Designing a minibinder against an SprT-like domain

An arginine stands in a loop of our target, an SprT-like domain-containing protein from Alphaproteobacteria. Its long side chain offers both a surface to pack against and a positive charge. Beside it lie an exposed strand and a helix bearing acidic residues and histidines. All structures and binding effects here are computed predictions, not laboratory results.

Target sequence: MTPAKLVASLPESIRVGPHSIAIHAMDSRQAAEGRCYGFFSSIENRISIDGDMATLSRVCDTFLHEVTHAIWWAYGIEVGDCEERVVSIMGTAWTQVYRDNPWLLDWLKKALK

Starting binder, 85 residues: GADDIRFPQSLVALPGGRARVSLDSPVMSPDFDAEGLRRELEREFPIRVRVDPRARTVYAEAAVEVLTPEVRARIADIVARWLAQ

The predicted pose of the binder on its target:
Amino acid sequence: MTPAKLVASLPESIRVGPHSIAIHAMDSRQAAEGRCYGFFSSIENRISIDGDMATLSRVCDTFLHEVTHAIWWAYGIEVGDCEERVVSIMGTAWTQVYRDNPWLLDWLKKALK
Amino acid sequence: GADDIRFPQSLVALPGGRARVSLDSPVMSPDFDAEGLRRELEREFPIRVRVDPRARTVYAEAAVEVLTPEVRARIADIVARWLAQ
């Protein structure tokens, strides 16, 4: 498993709460020009991941990071919310994400090996 | 160097036709000159900026039409330059 193959194995979308968020691989030239290796946009309804990262761990970290942005947006977590509110929502949100995206556990097994 | 610095980013719609971009920086130090960066960004763009060194994040809010891919890339370039100092 290479980092590029791991990115390419992502499905076309991920469900986060009521939203079906598109997943796109970025051209690595465009990713570098924008200075990003991961990007979530609620406006475009999209998570974009650099298709040519150096390691499986970087791909995994980046994808989960962007899903975490999507969770915060979808579940209404704001900067400044108290710790107990954030951790409660995050526990619920990740449980639902795994339940709604059965492919995700298999993908993580590949990423973390 | 500044050429190596890249960010996880997000763009989130806000009420009233506004949006917020966030740039997460794993390398921002606690003594980072947050106010200097904020002033430069607000001078260059019609945006409202918050720099949070504890969260290692730069937030910029504006009308959605201001936060084009080009403007976001220019913001990221300025942030990278400040982090490389």

The arginine is target R35. The binder meets it with its opening loop, first strand and second helix, and that strand also pairs with target G38, F40 and S42. Each trial makes one or more swaps in the baseline, the best binder so far.

In trial 1, the binder bearing P8K is predicted to outperform the baseline. Proline, in the first strand, packs only on target H65. Lysine keeps that contact, adds target T62 and forms a salt bridge with target D61. The gain plausibly comes from this charge pairing, and from a residue better suited to a strand. K8 is carried forward.

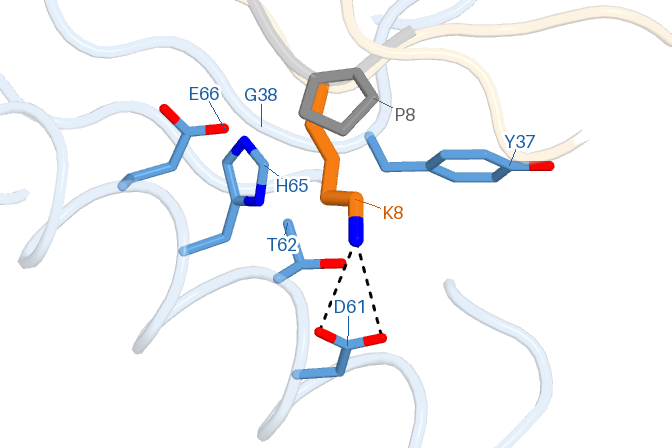
P8K near target D61, T62 and H65, with the old side chain gray, the new one orange and target residues blue. The close-ups each come from a single predicted structure, whose polar contacts are dashed; the text goes by what most predictions agree on, which may be fewer bonds.

In trial 2, the S22T and P26D form is predicted to grip the target more tightly. Serine and threonine alike only graze target H69, while the loop aspartate makes a salt bridge with target R58, where proline had no lasting contact. That bridge is the likelier cause, though the swaps are not tested separately. Both join the baseline.

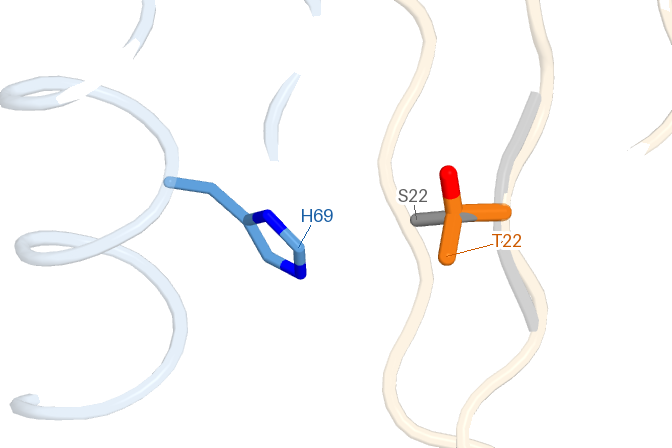
S22T beside target H69.

In trial 3, introducing D77P and A80I impairs predicted binding. Isoleucine packs on target R35 as alanine did, but position 77 loses its packing and salt bridge there. Proline lacks the amide hydrogen a helix needs, so it may also distort the second helix. Neither swap is kept.

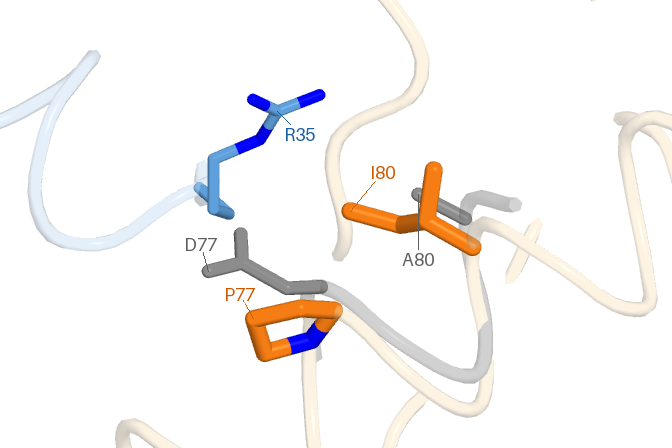
D77P and A80I beside target R35.

In trial 4, the binder bearing F7W and A76P falls far below the baseline in the prediction. Tryptophan preserves the backbone bonds to target R35 and Y37. Proline, however, hardly reaches R35, where alanine packed, and binder I5 and Q9 lose hydrogen bonds to that residue. A disturbed helix is a reasonable suspect, but the bulkier ring may share the blame. Both are dropped.

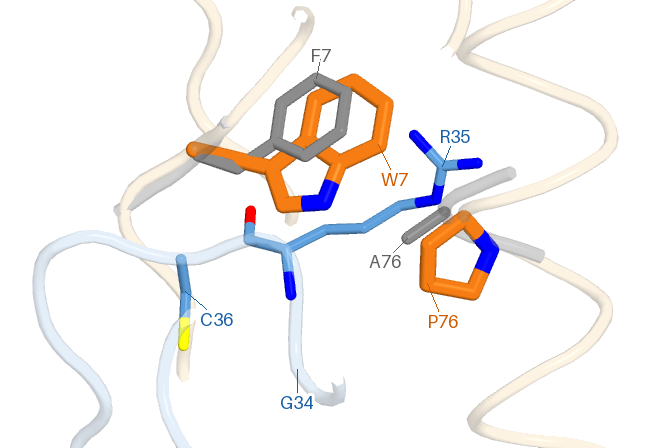
F7W and A76P near target G34, R35 and C36.

In trial 5, the D24H form is expected to grip about as tightly as the baseline. Aspartate, in the second strand, hydrogen-bonds to target H65 and H69, whereas histidine only packs on H65. Those bonds appear dispensable. D24 stays.

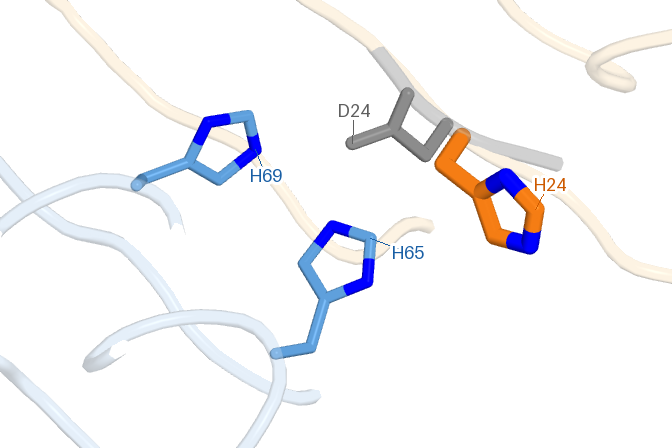
D24H beside target H65 and H69.

In trial 6, R50Y and D77L together have little effect on predicted binding and are not kept. Binder position 50 loses only a glancing contact with target V79. Leucine gives up the salt bridge to target R35 but still packs there. This suggests that a lost charge alone does not explain trial 3.

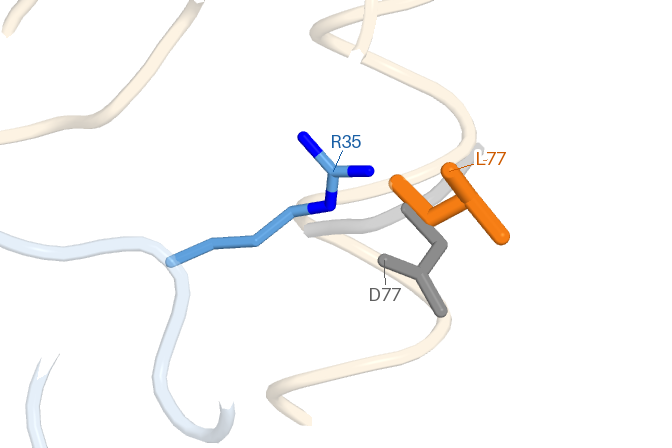
D77L beside target R35.

In trial 7, the binder bearing Q9M, P69R and V79A is predicted to surpass the baseline. Methionine gives up glutamine's hydrogen bonds to the backbone of target G34 and R35, keeps the strand pairing and the packing on target C36 and F39, and adds a backbone bond to target E66. Binder R69 comes near target R46, an unpromising meeting of like charges, and binder position 79 has no steady contact before or after. No single swap can be credited, and all three enter the baseline.

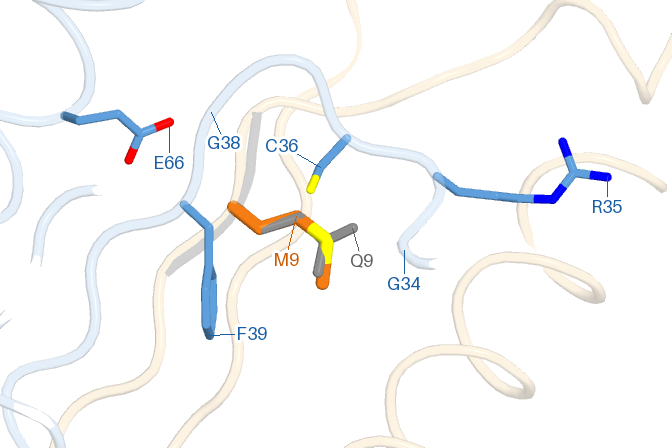
Q9M among target G34, R35, C36, G38, F39 and E66.

In trial 8, the M9Q, V12I and A76I form holds the target about as tightly in the model. Glutamine recovers its old hydrogen bonds and loses the one to target E66. I12 packs on target F40 and W73 as valine did, and I76 still packs on target R35. Methionine therefore seems inessential, at least in this company. The baseline stands.

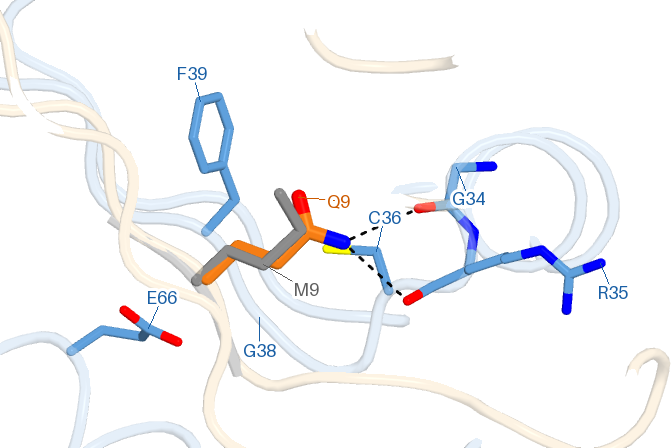
M9Q near target G34, R35, C36, F39 and E66.

In trial 9, introducing A19Y, R72Q and A76Q weakens predicted binding. Tyrosine packs on target I43, which alanine only brushed, and Q76 adds a hydrogen bond to the backbone of target G34. Position 72 loses merely a faint touch on target F39. These contacts do not explain the decline, and the swaps are discarded.

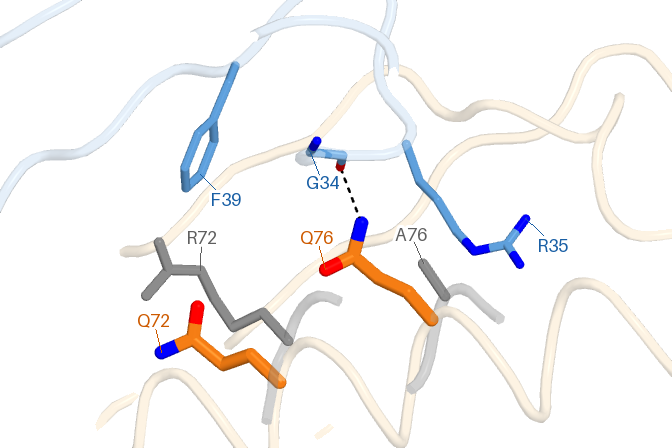
R72Q and A76Q near target G34, R35 and F39.

In trial 10, the binder bearing F7D and R69L is predicted to underperform the baseline by a wide margin. Aspartate gains a salt bridge with target R58, but position 7 loses its backbone bond to target R35, as do binder A2 and I5. Leucine removes the like-charge encounter with target R46 and only skims target E33 and G34. Aspartate is a poor strand former and may unseat the binder's opening segment, though its effect is not isolated. Neither swap is kept.

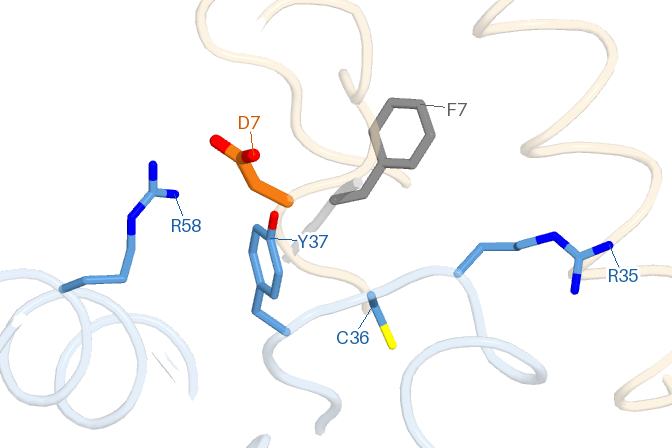
F7D near target R35, C36, Y37 and R58.

In trial 11, the R72E form has about the same predicted grip. Glutamate, in the second helix, packs on target F39, which arginine scarcely reached. Charge seems to matter little at this position, and R72 remains.

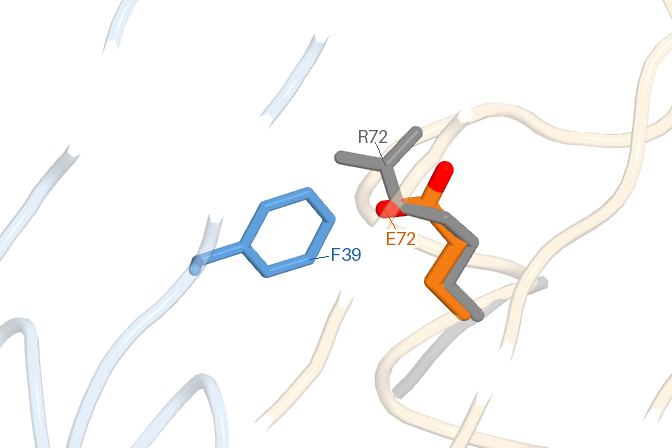
R72E beside target F39.

In trial 12, I5V and A73R leave predicted binding essentially unchanged. Valine keeps the bond to target R35, which needs only the binder's backbone. Arginine turns a slight touch on target E33 into packing and a hydrogen bond to its backbone, but brings positive charge near R35. These effects may cancel, and neither swap is adopted.

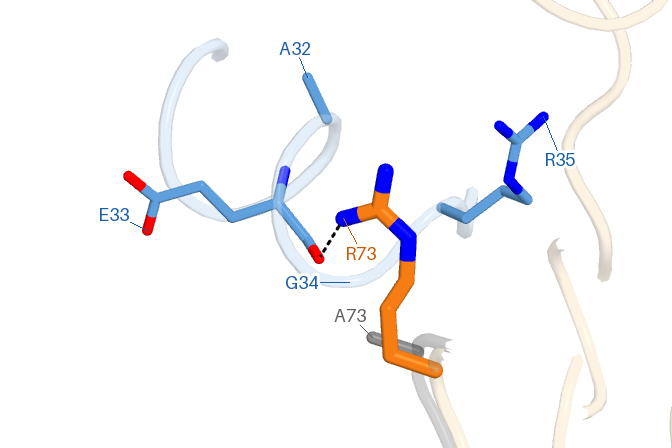
A73R near target A32, E33, G34 and R35.

In trial 13, the binder bearing I5T and A76G performs like the baseline in the model and is set aside. Threonine also keeps the backbone bond to target R35. Glycine loses most of alanine's packing there, so the large drop in trial 4 probably reflects something beyond that contact.

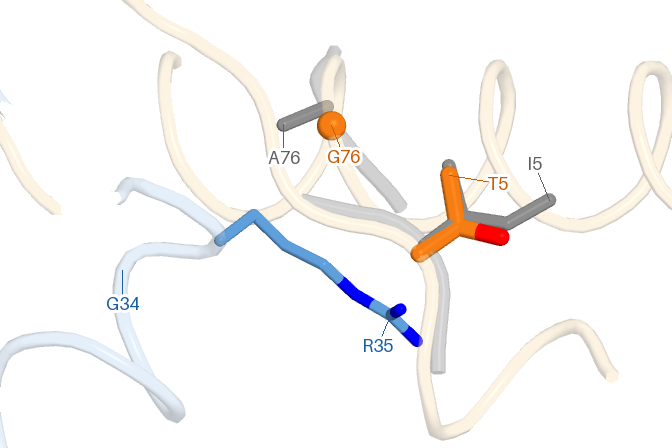
I5T and A76G near target G34 and R35.

In trial 14, the R6N, R69H and A76G form is expected to bind about equally well. Asparagine loses the salt bridge to target D50 but still packs on target R35, C36 and Y37. Histidine removes the like-charge pairing with target R46, and glycine again withdraws from R35. Either the changes offset one another or each matters little. The baseline is unchanged.

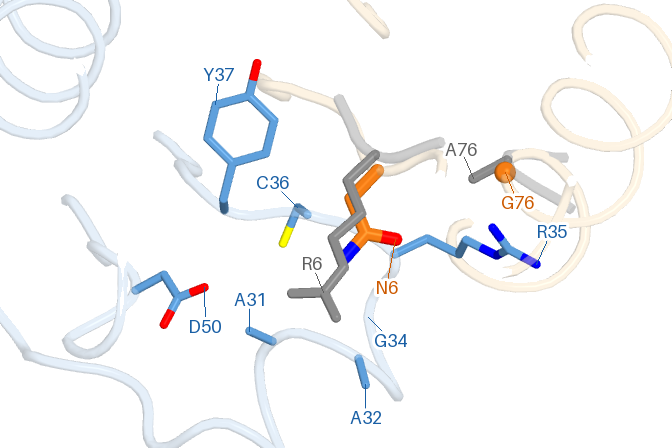
R6N and A76G near target R35, C36, Y37 and D50.

In trial 15, introducing A2S, M9Q and R72K has no clear effect on predicted binding. Serine keeps the backbone bond to target R35, and lysine packs on target F39. Glutamine loses its own packing on F39 but retains the strand pairing and the bond to target E66, so that bond does not require methionine. None is carried forward.

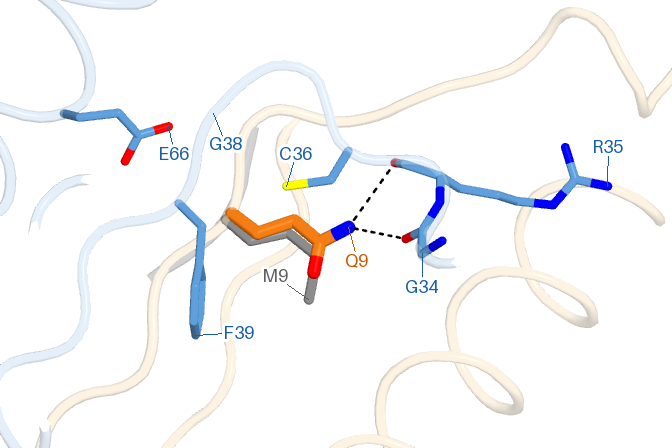
M9Q with target G34, R35, C36, G38, F39 and E66.

In trial 16, the binder bearing D77Q is predicted to match the baseline. Glutamine replaces the salt bridge to target R35 with packing. Made alone, this swap supports the inference that position 77 needs no charge. D77 stays.

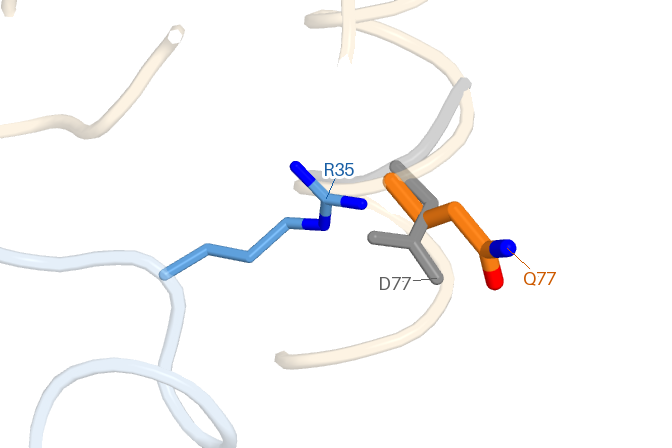
D77Q beside target R35.

In trial 17, the R6Y form grips about as tightly in the prediction and is not kept. Tyrosine loses the salt bridge to target D50, keeps the packing on target R35, C36 and Y37, and extends it to target A31 and A32. Broader packing may stand in for the charge pair.

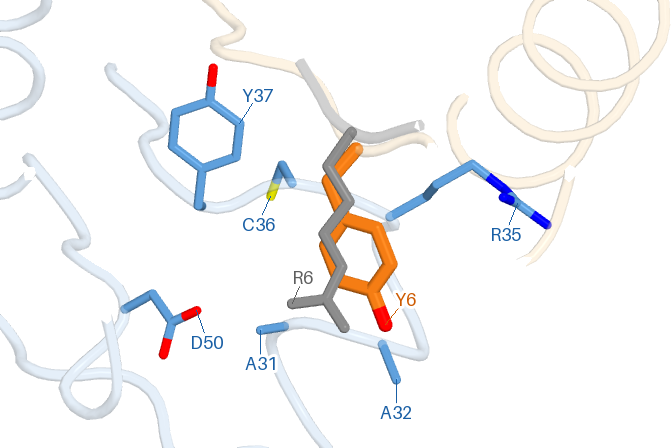
R6Y among target A31, A32, R35, C36, Y37 and D50.

The best design is thus the one from trial 7, carrying P8K, Q9M, S22T, P26D, P69R and V79A. It is predicted to bind far better than the start, and its interface is modelled with confidence.

Final binder: GADDIRFKMSLVALPGGRARVTLDSDVMSPDFDAEGLRRELEREFPIRVRVDPRARTVYAEAAVEVLTREVRARIADIAARWLAQ

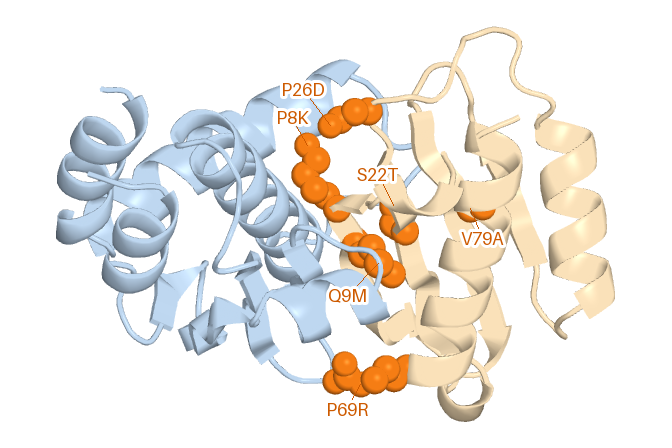
The final complex, with the target pale blue, the binder pale orange and side chains that differ from the start as orange spheres.

What does this target want? The predictions favor a binder whose positions 7 to 13 run along target R35 to S42, held by backbone hydrogen bonds. On that strand they favor keeping phenylalanine at 7, with methionine or glutamine at 9 against target C36, leucine at 11 against target F39 and I43, and valine or isoleucine at 12 against target F40 and W73. They favor lysine at 8 facing target D61, the one gain traced to a single swap, and probably aspartate at 26 facing target R58.

Around target R35 the predictions are permissive about side chains: binder positions 2 and 5 bond through their backbone, and 6 and 77 tolerate uncharged residues. They argue against proline at 76 or 77 and against tryptophan or aspartate at 7, though each was tried only alongside another swap. Above all, they favor preserving the backbone bonds at R35, whose partial loss accompanies both of the largest declines.